Designing an antibody against ribosomal protein uL22

The starting design is an antibody Fv modelled on large ribosomal subunit protein uL22 from Fibrobacterota. Every structure and effect on binding here comes from computation, not experiment.

Target: MQAVAKVKNVRYGVRKLRRVVDLVRGKSVAEAFAMLSILHTQTKGAPLVENALKSAVANFKQKSAGAVAVEELVIKTITADGATIMKRIHPRSQGRAFRIEKPLSHITVVVANKE

Starting design: VH: QVQLVQSGAEVKKPGSSVKVSCKASGGILKILIISWVRQAPGQGLEWMGWIEPIYDDTNYAQKFQGRVIITADESSNTAYMELNSLKSEDTAVYYCAKGRDSGFDDDDDEDPLDLDIWGQGTMVTVSS VL: DIVLTQTPLSLPVSLGDQASISCRSSQSLLHSGGYNSLHWYLQKPGQSPKLLIYKASNRYSGVPDRFSGSGSGTDFTLKISRVEAEDLGVYFCSQVSESGVITFGAGTKLELK

Predicted starting complex, target first:
Amino acid sequence: MQAVAKVKNVRYGVRKLRRVVDLVRGKSVAEAFAMLSILHTQTKGAPLVENALKSAVANFKQKSAGAVAVEELVIKTITADGATIMKRIHPRSQGRAFRIEKPLSHITVVVANKE
Amino acid sequence: QVQLVQSGAEVKKPGSSVKVSCKASGGILKILIISWVRQAPGQGLEWMGWIEPIYDDTNYAQKFQGRVIITADESSNTAYMELNSLKSEDTAVYYCAKGRDSGFDDDDDEDPLDLDIWGQGTMVTVSS
Amino acid sequence: DIVLTQTPLSLPVSLGDQASISCRSSQSLLHSGGYNSLHWYLQKPGQSPKLLIYKASNRYSGVPDRFSGSGSGTDFTLKISRVEAEDLGVYFCSQVSESGVITFGAGTKLELK
């Protein structure tokens, strides 16, 4: 059994987000939550990934009617993808305008029971 | 709240090697970028290289290419810098330092390499 | 490698003075992302360097507002509006190239006259 959560239009850079995603990929859900808790002091990406994982676990609990303990869950798939580019004109103190492009990100998390 | 704690001072002979450790506490080393910077007595700062452990990616300053090896060990949460074929001019304090954690407003997809947390330094003396 | 030239190398001051330190780069430090990759550090005697200013003008967490950075391209300035005893030490500018190569200026020693 598996469950999915998608979090769209995250206002955080995709490469920075992927570093957190890559760290937790393939971990048990319990281990991933422990790592993400430590990471709150290191990266703003940690709470974003944690929230996506919580959503996937909640979806799994609903599907399984709570029959499977969280300790039995693993992260099967987790990805961060680029989304809509936010474009802004950012005036400098010297009167110049710079175009600043900040792509939005999507997080997809799939959790499943251990085989 | 990450702290970087380095191994103790060393005295080495010319031609030997030194391996300095840098242990992260209060954080996970694997997602940091760790730079090594040295300072000869009474002199300025000299960048030696960095490692991005999650991708096992390194970048070495041209001056140290072929003599420096920077590694990381996930299980011990520790980075290492090994400098080979030591000379008297390698006498210096060796620092590890981490790249600053960046927010959405930093305007790029890459972690910055400006160095916000530094280890205490490790004195390496090369003398005969 | 990108060369950073700091002036002056020694800056004698009295407490309460305004101080100004220059850093000039051999190449433009304006990256394709629209920021200047020029950073400032303070090293107090017997201590590790500490980050003060990143990306030319952003104060790092905990840095007092008497510190300000300015400049763009090749010319950058660090200013201290009112020097305090805790500000004494050696100031380094640093750059990070687009390929991730880091260089430092030679340093400016801020000392009591």
């Amino acid at each position: 059994m598996q469950a999915v959560a998608k979090v769209k239009n995250v206002r955080y850079g995709v490469r920075k987000l992927r570093r957190v995603v890559d760290l937790v990929r393939g971990k048990s859900v319990a281990e991933a939550f422990a790592m993400l808790s430590i990471l709150h002091t290191q990266t703003k990406g940690a709470p974003l990934v944690e929230n996506a994982l919580k959503s996937a676990v909640a979806n799994f609990k609903q599907k399984s009617a709570g029959a499977v303990a969280v300790e039995e869950l693993v992260i099967k798939t987790i990805t961060a993808d680029g989304a809509t580019i936010m474009k802004r004109i950012h005036p400098r103190s010297q009167g110049r305008a710079f175009r600043i492009e900040k792509p939005l990100s999507h997080i997809t998390v799939v959790v499943a029971n251990k085989e | 709240q990450v702290q970087l704690v380095q191994s103790g001072a060393e005295v080495k002979k010319p031609g030997s090697s030194v391996k300095v450790s840098c242990k992260a506490s209060g954080g996970i080393l694997k997602i940091l970028i760790i730079s090594w910077v040295r300072q000869a007595p009474g002199q300025g700062l000299e960048w030696m290289g960095w490692i991005e452990p999650i991708y096992d990616d390194t970048n070495y300053a041209q001056k140290f290419q072929g003599r420096v090896i920077i590694t990381a060990d996930e299980s011990s949460n520790t980075a290492y810098m090994e400098l080979n074929s030591l000379k008297s001019e390698d006498t210096a304090v060796y620092y590890c330092a981490k790249g600053r954690d960046s927010g959405f407003d930093d305007d790029d997809d890459e972690d910055p390499l400006d160095l916000d947390i530094w280890g205490q330094g490790t004195m390496v003396t090369v003398s005969s | 490698d990108i060369v950073l030239t700091q002036t002056p190398l020694s800056l004698p001051v009295s407490l309460g003075d305004q101080a100004s330190i220059s850093c000039r780069s051999s190449q433009s430090l304006l990256h394709s992302g629209g920021y200047n990759s020029l950073h400032w550090y303070l090293q107090k005697p017997g201590q590790s360097p500490k980050l003060l200013i990143y990306k030319a003008s952003n104060r790092y967490s905990g840095v007092p507002d008497r510190f300000s950075g300015s400049g763009s391209g090749t010319d950058f300035t660090l200013k201290i509006s009112r020097v305090e005893a805790e500000d004494l030490g050696v100031y380094f500018c640093s750059q990070v190239s687009e390929s991730g190569v880091i260089t430092f200026g030679a340093g400016t020693k801020l000392e009591l006259k």

Numbering runs sequentially along each chain, not by an antibody scheme. In CDR-H1, VH I28 and I31 rest against target helices around L23 and L39. In CDR-H2, VH I54 and Y55 meet target D22, while VH E52 pairs with target R15 and R19. The acidic CDR-H3 reaches target R11, Y12, K16 and K102, and VL L30 touches target F98. This design is our first baseline.

1. What happens with VH D105E + VL L30S, a longer acid and a smaller, polar side chain? Result: The calculation is indifferent, and the baseline stays. VH 105 gives up a marginal contact with target K102, and VL 30 leaves target F98. The pose shifts, and new contacts with target R19 and K16 may compensate.

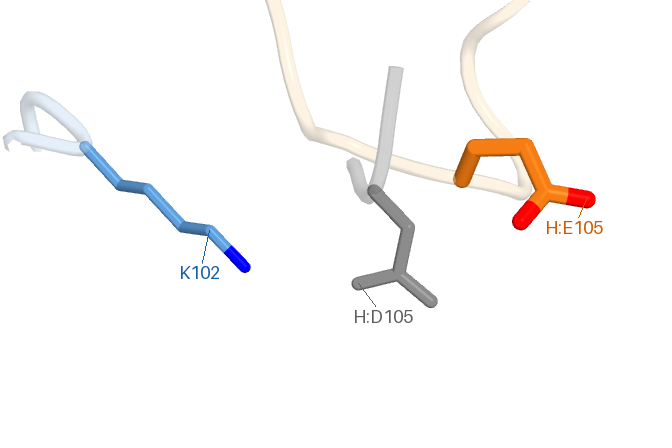
VH D105E near target K102, with the old side chain gray, the new one orange and target residues blue. Only one of the repeated predictions is pictured each time, with dashes for its possible hydrogen bonds; the discussion ignores those that don't recur across predictions.

2. How does trimming one carbon from CDR-H2, with VH I54V, play out? Result: The variant is strongly disfavored. Isoleucine lies against target R19, D22 and L23, whereas valine only grazes R19. Neighboring VH Y55 also loses its hydrogen bond to target D22, suggesting that the longer side chain helps seat the loop.

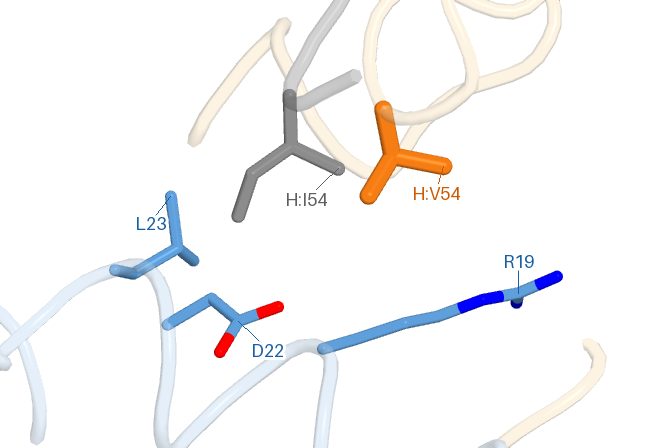
VH I54V with target R19, D22 and L23.

3. What about two new charges in CDR-H3, VH G99D + F104R? Result: The calculation favors the pair, which becomes the baseline. Where glycine had no stable contact, VH D99 forms a salt bridge to target R19. VH 104 trades packing against target R11 and Y12 for a glancing touch on K44, and VH D108 gains a bridge to target K102. Better charge pairing is plausible, but neither change is tested alone.

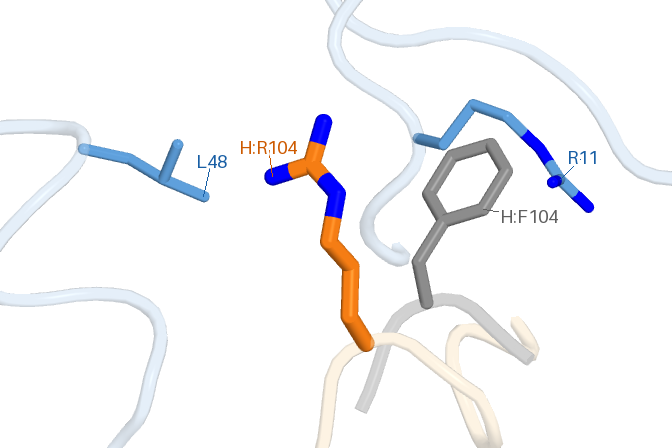
VH F104R with target R11 and L48, the old binder laid onto the new pose.

4. Suppose a CDR-H1 glycine acquires a side chain, as in VH G26T? Result: This is strongly disfavored. The glycine only skims target I38 and T41, yet with threonine the antibody cannot be placed reliably. The loop may need glycine's small size or backbone freedom.

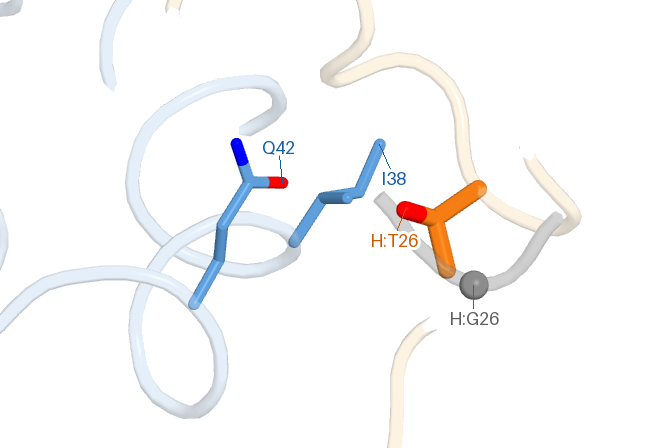
VH G26T laid onto the earlier design's pose, with target I38 and Q42.

5. What follows when two polar CDR-H3 residues turn hydrophobic, in VH S102L + D109F? Result: The variant is favored, and both changes carry forward. VH 102 exchanges a hydrogen bond to target K16 for packing against Q42 and T43. VH 109 gives up hydrogen bonding to the backbone of target V14 and R15 and settles against R11, Y12, G13 and K102. Burying more surface may help, though VH D101 also gains hydrogen bonds to target Y12 and T43, and the credit cannot be divided.

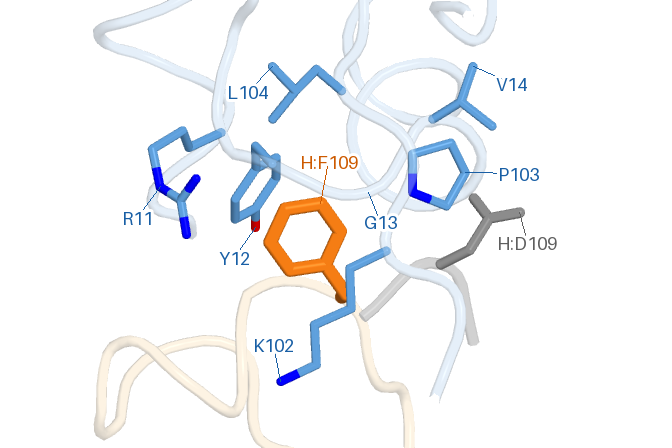
VH D109F among target R11, Y12, G13, K102 and L104.

6. How does VH G26Y + D111A fare, adding a ring to CDR-H1 and removing an acid from CDR-H3? Result: The calculation strongly disfavors it. In the baseline, VH G26 brushes target I38 and T41, and VH D111 pairs with target R19. The variant has no dependable pose to compare. Replacing glycine could suffice, given variant 4, but removing the acid may also matter.

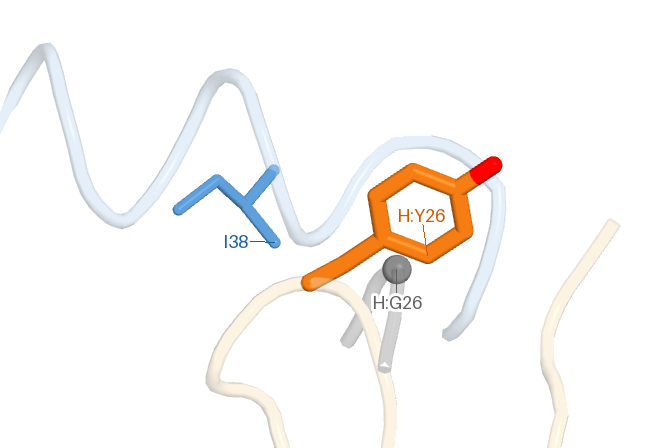
VH G26Y laid onto the earlier design's pose, beside target I38.

7. What do you expect from VH L32I + D99Y, in CDR-H1 and CDR-H3? Result: The pair is heavily disfavored. VH 32 still touches target Q42, but tyrosine offers no lasting contact in place of the salt bridge to target R19. VH D101 also loses its hydrogen bonds to target Y12 and T43. These polar losses are a likely cause, although either change could contribute.

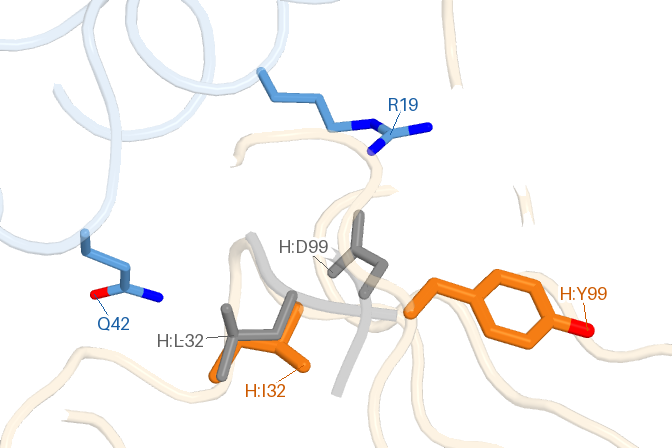
VH L32I + D99Y with target R19 and Q42.

8. What does a shorter side chain do in CDR-H1, with VH I28V? Result: The calculation disfavors it. Valine keeps the backbone hydrogen bond to target Q42 and the packing against L23 and L39, but no longer reaches M35. Isoleucine seems to fill this hydrophobic patch more completely.

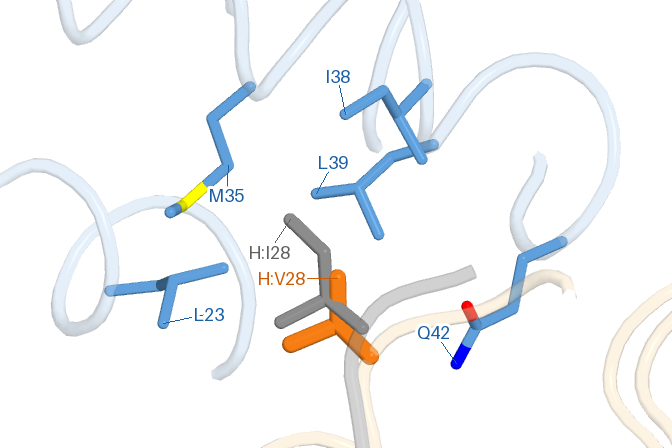
VH I28V with target L23, M35, I38, L39 and Q42.

9. And an acid near target R19, through VH I31D? Result: It is strongly disfavored. Isoleucine nestles against target R19, L23 and L39, while the aspartate variant yields no trustworthy placement. Burying a charge beside two leucines probably costs more than the nearby arginine can repay.

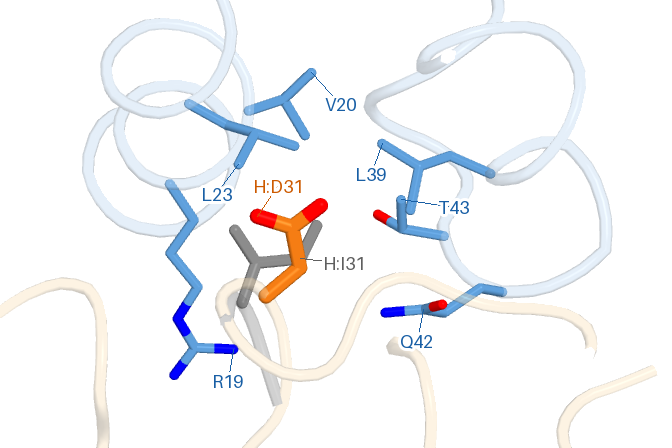
VH I31D laid onto the earlier design's pose, with target R19, V20, L23 and L39.

10. What if a CDR-H3 acid becomes a neutral amide, in VH D108Q? Result: The change is disfavored. Aspartate lies against target Y12, makes a backbone hydrogen bond with G13 and pairs with K44. Glutamine merely grazes G13, and the bridge from VH D105 to target K44 disappears too. Both charge and short reach may matter here.

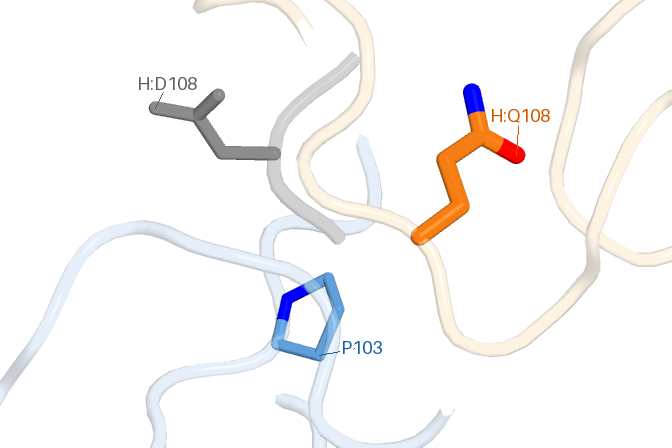
VH D108Q with target P103, the old binder laid onto the new pose.

11. How is an unbranched side chain received in CDR-H1, with VH L32M? Result: Favored by the calculation, it becomes the baseline. Methionine touches target Q42 just as leucine does, so its own contacts do not explain the gain. Elsewhere, VH Y55 adds packing against target D22 and VH D101 bridges to target R19, hinting at an indirect adjustment of the loops.

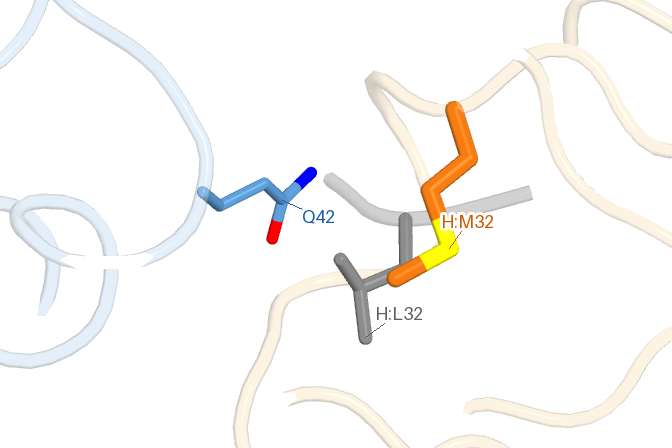
VH L32M beside target Q42.

12. What comes of VH D101E, the same charge on a longer CDR-H3 side chain? Result: The calculation disfavors it by a wide margin. Glutamate hydrogen bonds to target Y12 and T43 but lacks aspartate's bridge to R19. The pose shifts, and VH L102 leaves target Q42 and T43 for K16. The extra carbon appears to push the loop out of register.

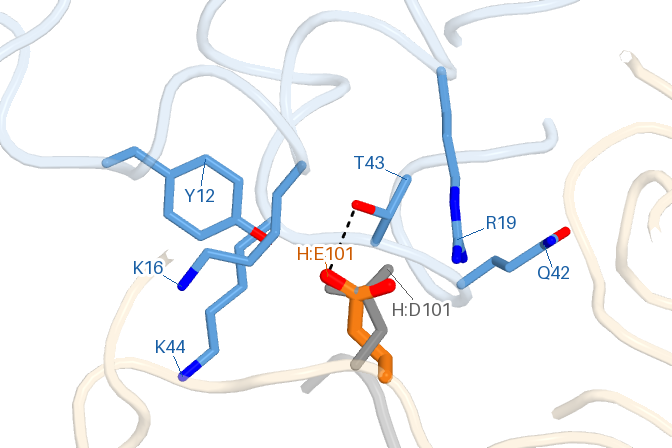
VH D101E among target Y12, K16, R19, Q42 and T43.

13. What does an acid in CDR-L3, VL G100E, bring? Result: It is neither favored nor disfavored, so the baseline stands. Glutamate forms a salt bridge to target R15 where glycine had no regular partner. Meanwhile, VH D101 switches from target R19 to K16. A new salt bridge need not yield a net gain.

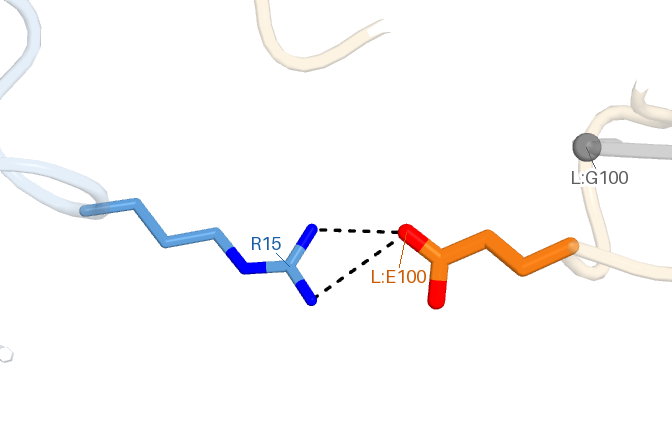
VL G100E beside target R15.

14. Where does VH Y55S + VL L30I, in CDR-H2 and CDR-L1, take us? Result: The combination is disfavored. Serine loses both the hydrogen bond and the packing that tyrosine makes with target D22. VL 30 has no persistent contact before or after, so the missing tyrosine is the likelier cause, though it is not isolated.

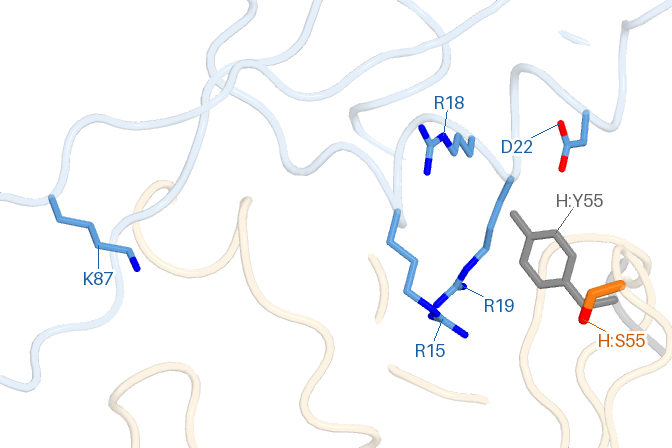
VH Y55S with target R15, R18, R19 and D22.

15. What happens when a CDR-H3 proline is replaced, in VH P112T? Result: The calculation favors the change, and it joins the baseline. Neither residue holds a contact with the target. Elsewhere, VH I31, E52 and D101 gain packing against target V20, R19 and Y12, respectively, while VH D99 and D101 lose their bridges to R19. A freer backbone may let the loops settle, but the contacts give no clear explanation.

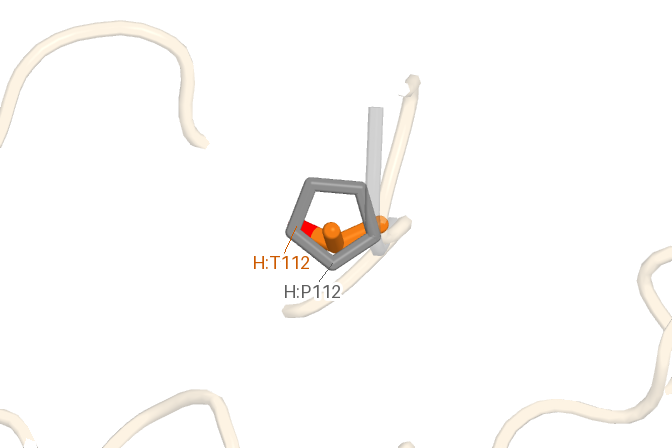
VH P112T, the old binder laid onto the new pose, with no target residue close enough to draw.

16. How about exchanging two CDR-H3 acids for larger residues, in VH D107L + D111Y? Result: This variant is disfavored. Leucine still touches target R11 but forfeits salt bridges to R11 and R88. Tyrosine replaces the bridge to target R19 with hydrogen bonds and packing around R15, K16 and R19. The added contacts apparently fail to make up for the lost charges, though the two changes cannot be separated.

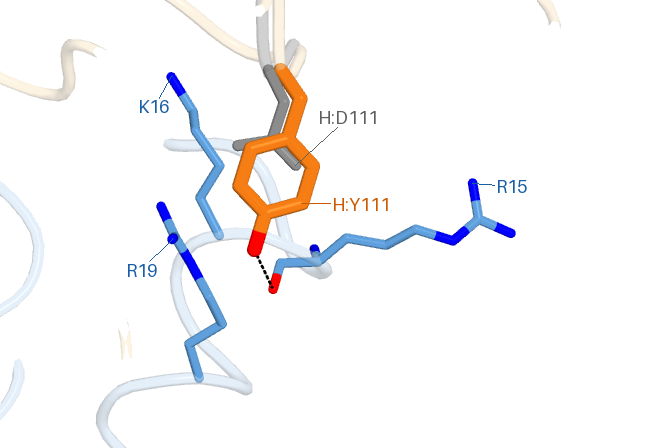
VH D111Y with target R15, K16 and R19.

17. What would you predict for VH I31L + VL G34F, an isomer in CDR-H1 and a ring in CDR-L1? Result: The calculation strongly disfavors the pair. Leucine keeps isoleucine's partners, target R19, V20, L23 and L39. VL 34 swaps a backbone hydrogen bond to target H90 for packing against I100, E101 and K102. VH K30 and I54 both lose target L23, so either change may unsettle the fit along that helix.

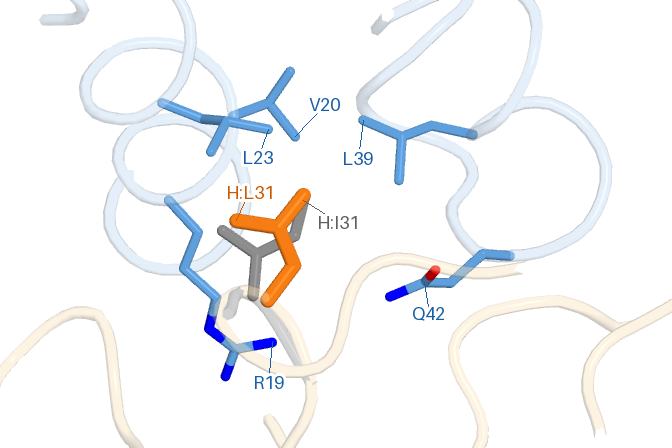
VH I31L with target R19, V20, L23, L39 and Q42.

The best design overall is variant 15, carrying VH L32M + G99D + S102L + F104R + D109F + P112T. The calculation strongly favors it over the start, and its interface is predicted with confidence.

Final design: VH: QVQLVQSGAEVKKPGSSVKVSCKASGGILKIMIISWVRQAPGQGLEWMGWIEPIYDDTNYAQKFQGRVIITADESSNTAYMELNSLKSEDTAVYYCAKDRDLGRDDDDFEDTLDLDIWGQGTMVTVSS VL: DIVLTQTPLSLPVSLGDQASISCRSSQSLLHSGGYNSLHWYLQKPGQSPKLLIYKASNRYSGVPDRFSGSGSGTDFTLKISRVEAEDLGVYFCSQVSESGVITFGAGTKLELK

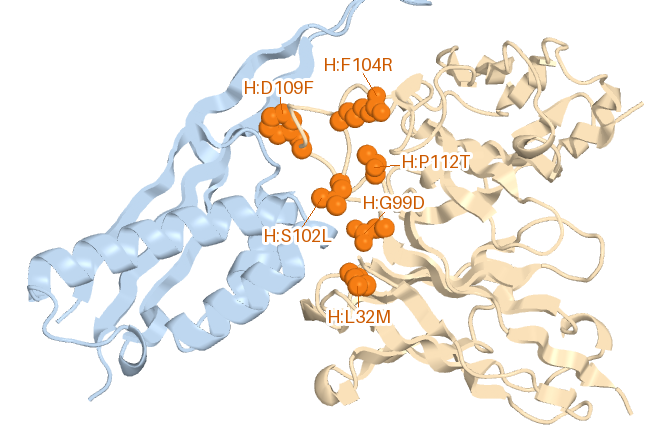
The final complex, with the target pale blue, the binder pale orange and side chains that differ from the start as orange spheres.

So what does this target want? On its helices, the predictions favor closely fitted hydrophobic side chains: isoleucine at VH 28, 31 and 54 around target L23, methionine at VH 32 and tyrosine at VH 55 against target D22. Leucine at VH 102 and phenylalanine at VH 109 are favored as a pair, covering target T41 to K44 and the patch around R11, M86 and K102.

For the target's basic surface, the predictions favor short acids in CDR-H3. VH D101 and D108 have the most direct support, meeting target Y12, K16 and K44. VH D107 and D111, supported jointly, pair with target R11, R88 and R19. Just off the interface, threonine is preferred to proline at VH 112.

The predictions argue against giving VH G26 a side chain, shortening the isoleucines, placing an acid at VH 31, lengthening VH D101 or neutralizing the acids that face the target. Even a one-carbon change can be costly, and added contacts alone do not ensure better predicted binding.